The target was a Streptomyces protein containing a glycoside hydrolase family 20 zincin-like fold domain, and the sequence used may represent only one domain of it. Its binding site combined an exposed strand, the adjoining loops and a helical surface.

Target sequence: MPAPTDWTPGPGHYRHTRATRLVADGPEERRVAGTLADDLRAAGHGTVPAVRGGARTGDIVIDVRPDRASLNTEGYELRSGARLSVTAATDTGTFCGTRTVLQLLGRP

Starting minibinder, 92 residues: QLIRIVPREDDGIVHVTITEYDEDDEDEDEEDPLMIARARGRRDPATGRLTIDMEIRRGGRVMRRIIDQPLRDDQFTLDAVKALAALFFLAQ

All structures and binding effects described here were computed rather than measured.

The binder's first strand paired with the target's, with Q1, I3 and I5 making backbone hydrogen bonds to target S80, L78 and Y76, respectively. Binder R4 and K82 formed salt bridges with target E77 and E74, while L87 and L90 of the binder's helix rested against target L104. Each round modified the current lead, initially this design, and was judged against it.

## Round 1: E23P

Predicted affinity for the E23P variant went up, and it became the current lead. The loop glutamate had only grazed target R79 and S80, whereas the proline's backbone accepted a hydrogen bond from R79. Binder I3 also gained packing against target L78. Proline restricts backbone motion and may have held the loop in a suitable shape.

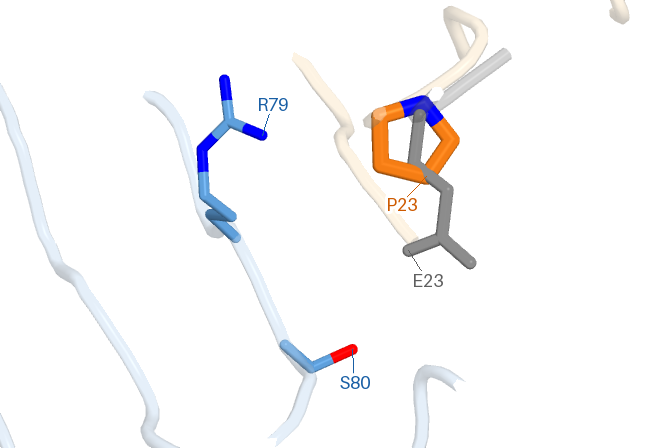
E23P is shown beside target R79 and S80, with the old side chain gray, the new one orange and target residues blue. Each close-up shows one of several predicted models, with close polar atoms joined by dashes; only those that persist from model to model count as bonds in the text.

## Round 2: A86V and A91M

The helix mutations A86V and A91M amounted to a downgrade in predicted binding and were not kept. Valine packed against target T100, which alanine had scarcely reached, while position 91 made no lasting contact before or after. The binder shifted, and its E28 lost a salt bridge to target R68. This round alone could not separate the two effects.

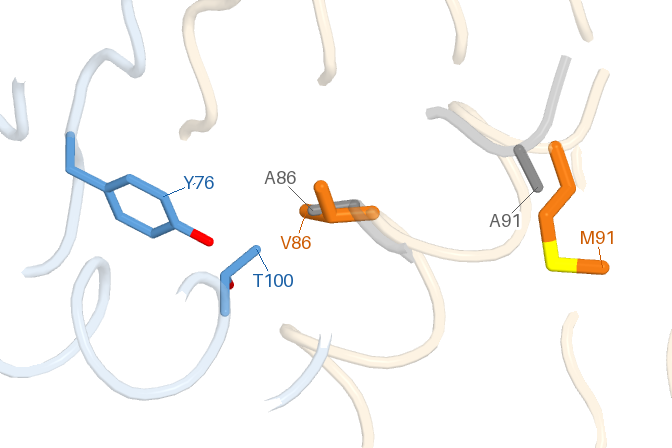
A86V and A91M are shown with target Y76 and T100.

## Round 3: I3Y and I5Y

Together, I3Y and I5Y were expected to weaken the complex greatly, so the current lead stood. Both strand positions kept their backbone hydrogen bonds, but position 5 lost its packing against target L78, and binder A83 and L87 lost contact with target R99 and L104. The aromatic rings may have been too bulky for strand and helix to sit against the target together.

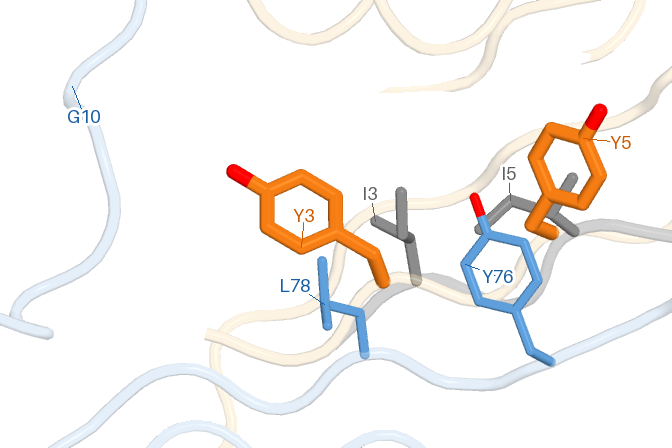
I3Y and I5Y are shown with target G10, Y76 and L78.

## Round 4: Q1M and K82E

Carrying Q1M and K82E, the binder was severely impaired in modelled binding and was set aside. Methionine preserved the strand's backbone bond to target S80 and added packing there. In the helix, glutamate lay against target Y76, but the salt bridge to target E74 was gone, as was the binder's P23 hydrogen bond. Reversing a charge near an acidic residue was a plausible cost, although neither mutation was tested alone.

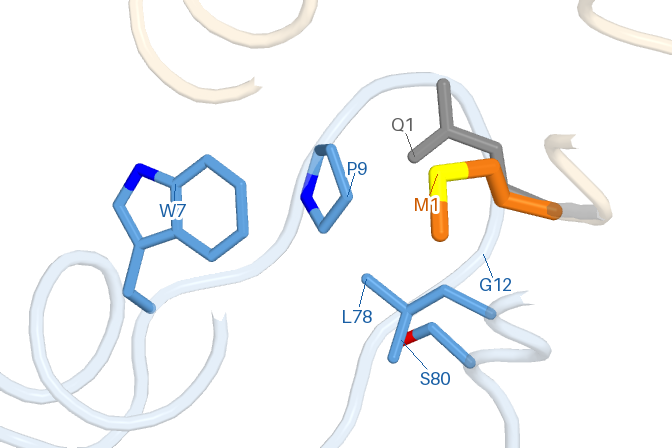
Q1M is shown with target W7, P9, G12, L78 and S80.

## Round 5: A91M

Predicted affinity fell with A91M alone, and the mutation was dropped. Neither side chain engaged the target steadily from this end of the helix. The binder nevertheless shifted, bringing its F89 against target L104 while losing its K82 salt bridge and the packing of I3 and A83. The effect appeared indirect, since contacts at position 91 did not explain it.

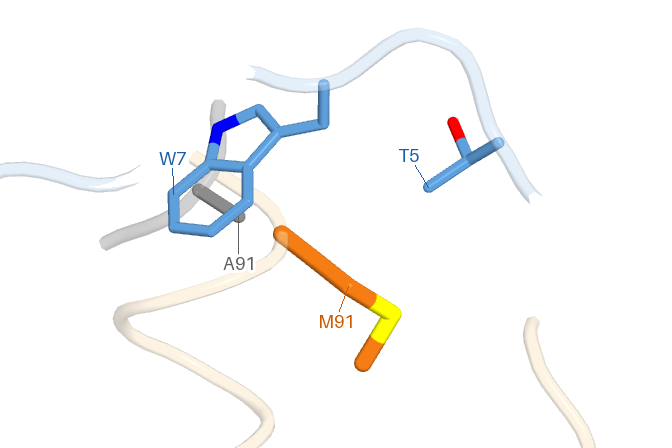
A91M is shown with target T5 and W7.

## Round 6: I5N

I5N represented a large downgrade in computed binding and was rejected. The strand isoleucine had packed against target Y76 and L78; with asparagine, the binder could not be placed reliably. A polar amide was probably a poor substitute for a hydrocarbon on this hydrophobic patch.

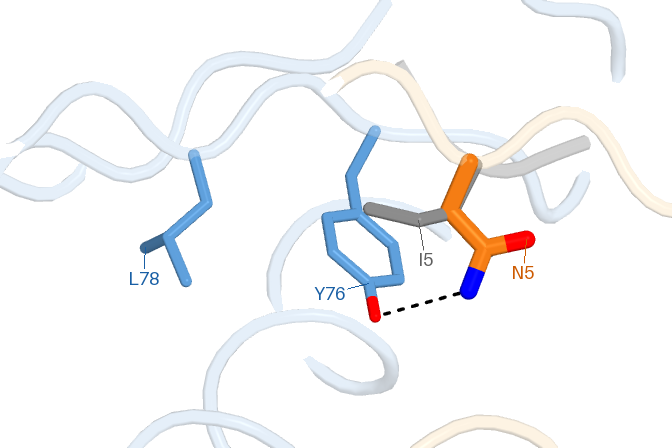
I5N is shown with target Y76 and L78.

## Round 7: Q1E and P7F

Q1E with P7F was predicted to weaken the complex sharply and was not retained. The binder adopted a different pose. Position 1 exchanged its backbone bond to target S80 for a salt bridge with R79. Position 7 left target N72 and E74 to pair with Y76, formerly the partner of binder I5. This suggested a slip in strand register, for which the new salt bridge did not compensate.

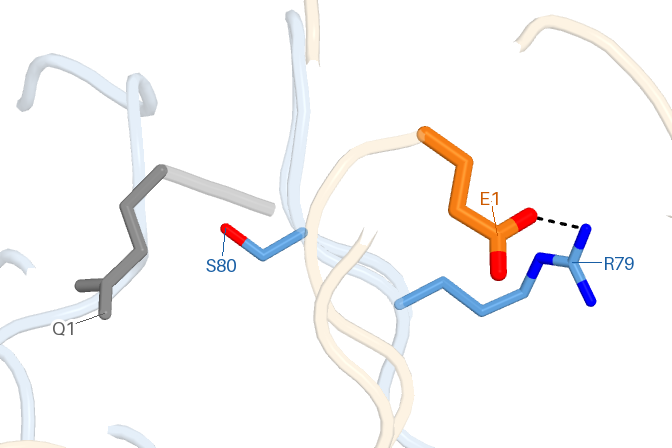
Q1E is shown with target R79 and S80, with the old binder superimposed on the new pose.

## Round 8: L2H and I3A

With L2H and I3A, modelled binding was far poorer than in the current lead, which remained in place. Histidine kept leucine's packing against target R79 and added a hydrogen bond to it. Alanine maintained the strand pairing with target L78 but no longer packed against it. That lost hydrophobic contact may have mattered, though histidine could also have contributed.

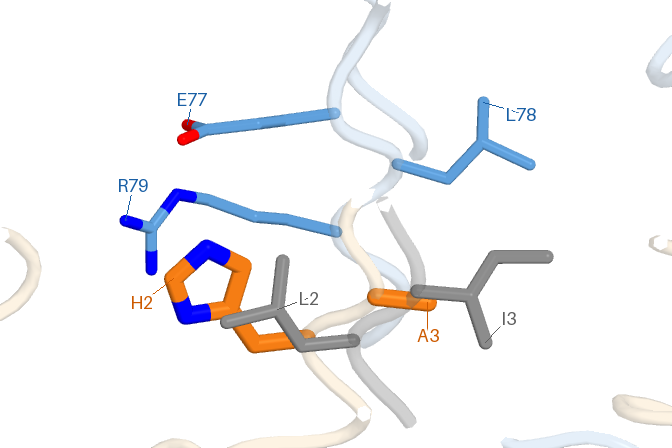
L2H and I3A are shown with target E77, L78 and R79.

## Round 9: Q1L and Q75G

Predicted affinity for the Q1L and Q75G variant dropped steeply, and it was discarded. Position 1 still paired with target S80, and loop position 75 had no persistent contact in either form. Elsewhere, binder P23 and E28 lost their interactions with target R79 and R68. Glycine may have loosened the fold, but the contacts at the mutated sites offered no explanation.

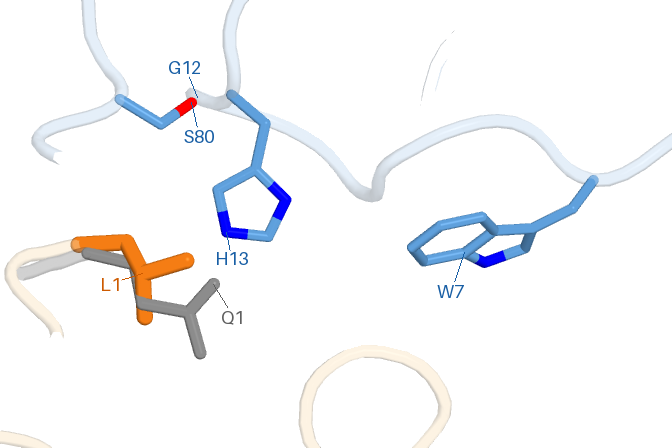
Q1L is shown with target W7, G12, H13 and S80.

## Round 10: I3V and R4G

I3V combined with R4G was a major downgrade in predicted binding and was not adopted. No dependable pose emerged. In the current lead, I3 packed against target L78, while R4 lay along target S70, L71 and E77 and formed a salt bridge with the last. Glycine removes the side chain entirely and generally destabilizes strands, making it a likely, though unisolated, contributor.

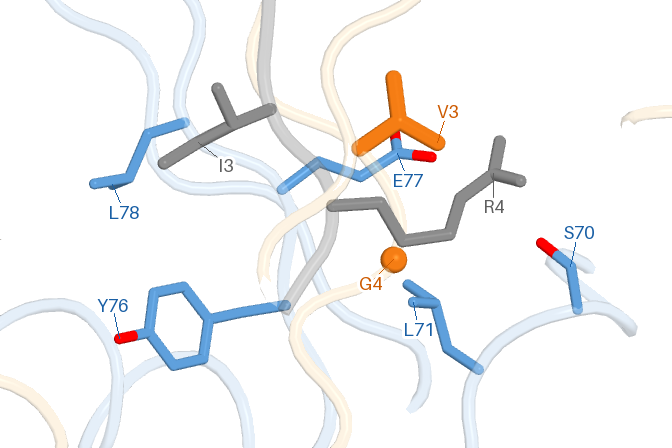
R4G and I3V are shown with target S70, L71, Y76, E77 and L78, with the variant superimposed on the earlier pose.

## Round 11: L2R and I5L

L2R and I5L were expected to leave the complex much weaker, and neither was kept. Arginine reached a salt bridge with target E77 but brought positive charge close to target R68 and R79, the latter being leucine's former packing partner. At position 5, leucine retained contact with target Y76 but lost L78. Charge repulsion and a poorer hydrophobic fit were both possible causes.

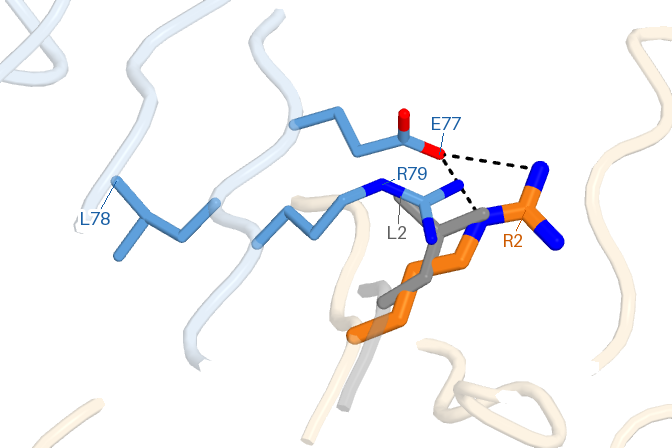
L2R is shown with target E77, L78 and R79.

## Round 12: A86V and F88E

Carrying A86V and F88E, the binder improved in predicted binding and became the current lead. Valine packed against target T100 and Q103, where alanine had only brushed Y76 and T100. Phenylalanine had made marginal contact with target M1, and glutamate made no steady contact.

The binder shifted, gaining hydrogen bonds from Q1 to target G12 and from K82 to target Y76, while giving up the K82 salt bridge and packing by I3 and A83. Valine may have filled a gap while glutamate suited an exposed position, but neither could be credited individually.

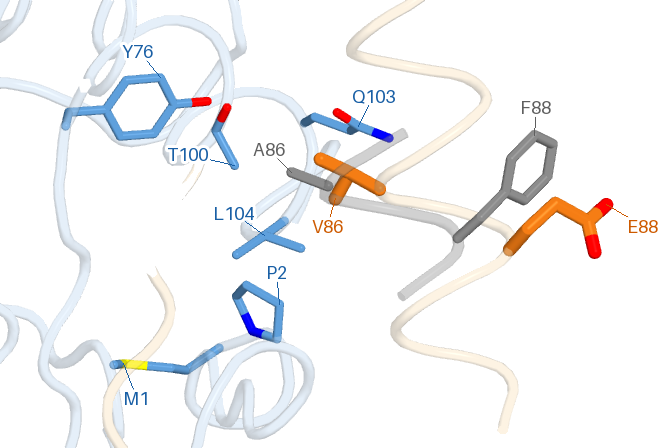
A86V and F88E are shown with target M1, Y76, T100, Q103 and L104.

## Round 13: I3V

Predicted affinity went down with I3V alone, so isoleucine was retained. The backbone bond to target L78 persisted, but binder Q1 lost packing against target G12, and binder K82 left target Y76 and regained its salt bridge with E74. Shortening the side chain by one carbon may have altered how the strand was seated.

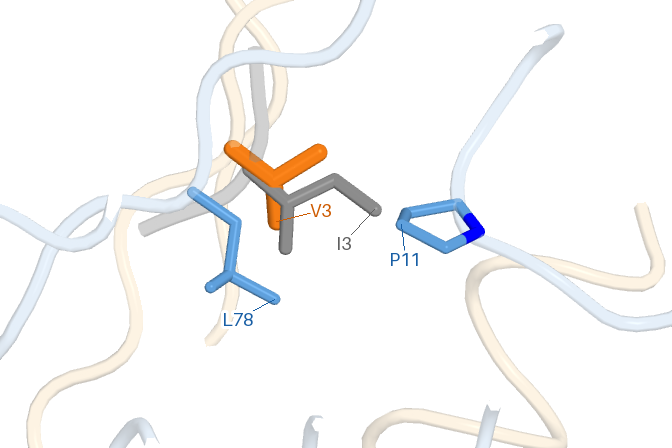
I3V is shown with target P11 and L78.

## Round 14: I3L

I3L was an approximately neutral mutation for modelled binding and did not displace the current lead. Leucine made the same backbone bond to target L78 as isoleucine. Taken with the valine result, this suggested that side-chain size mattered more here than branching.

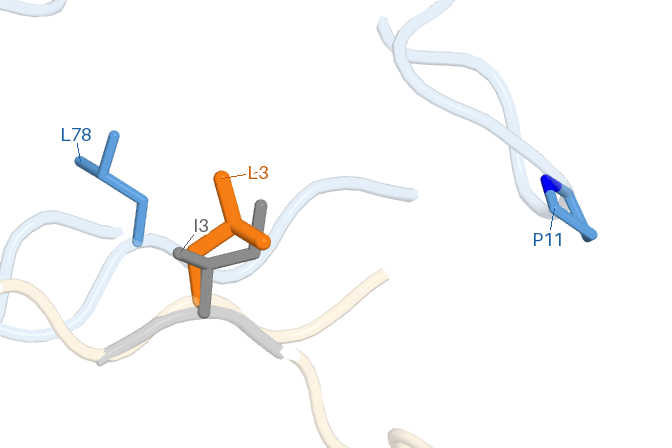
I3L is shown with target P11 and L78.

## Round 15: I3L and A91M

Pairing I3L with A91M was expected to weaken the complex greatly, and the variant was rejected. Position 3 kept its strand pairing, and position 91 still lacked a steady partner. Despite some new helix packing, binder K82 and A83 lost hydrogen bonds to target Y76 and Q103. Because I3L alone had been neutral, the loss pointed to methionine or its combination with leucine.

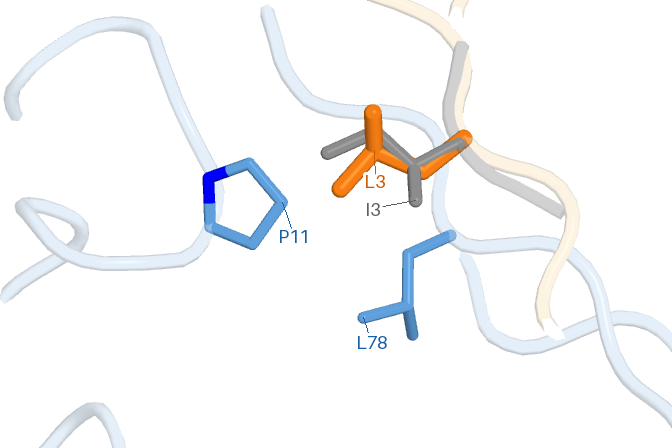
I3L is shown beside target P11 and L78.

## Round 16: L78S and A91M

With L78S and A91M in its helix, the binder was strongly impaired in computed binding, and the current lead was kept. Binder L78 had lightly touched target E74, whereas serine met target W7 in a shifted pose. Methionine again found no stable contact, and binder K82 lost its hydrogen bonds to target Y76 and C96. The result resembled those of other A91M variants, leaving serine's contribution unknown.

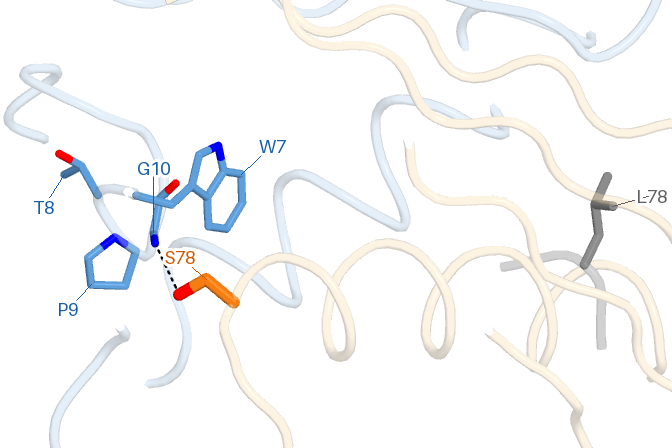
L78S is shown with target W7, T8, P9 and G10, with the old binder superimposed on the new pose.

## The resulting design

The best design came from round 12 and carried E23P, A86V and F88E. Its predicted binding was far better than that of the starting design, and its interface was modelled with confidence.

Final sequence: QLIRIVPREDDGIVHVTITEYDPDDEDEDEEDPLMIARARGRRDPATGRLTIDMEIRRGGRVMRRIIDQPLRDDQFTLDAVKALAVLEFLAQ

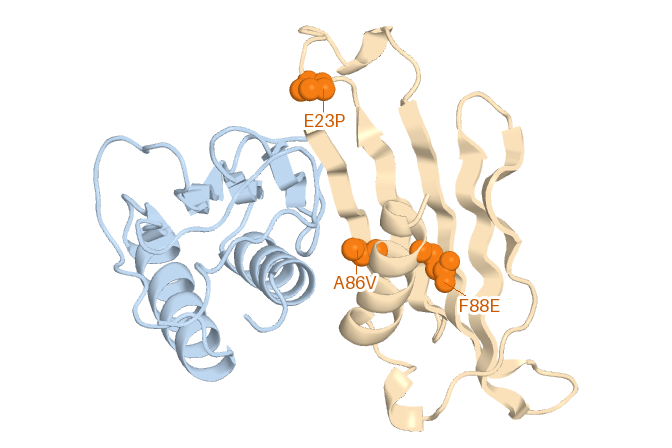
The final complex is shown with the target pale blue, the binder pale orange and the side chains of E23P, A86V and F88E as orange spheres.

The predictions favored a binder strand paired with target S80, L78 and Y76 through positions 1, 3 and 5. Position 5 did best with isoleucine against the hydrophobic patch, and position 3 accepted isoleucine or leucine over the smaller valine. The strand also retained a hydrogen-bonding Q1, L2 against target R79, a positive R4 opposite target E77, and P7 beside target N72, although these were only ever changed alongside other mutations.

In the binder's helix, the favored arrangement had K82 hydrogen-bonded to target Y76 and C96, the A83 backbone bonded to target Q103, and hydrophobic V86 and L90 covering target T100, Q103 and L104. Valine at 86 was favored together with glutamate at 88, and proline was favored at loop position 23. The predictions argued against asparagine at 5 and methionine at 91 and, less directly, against tyrosines at 3 and 5, arginine at 2, glycine at 4 and a negative charge at 82.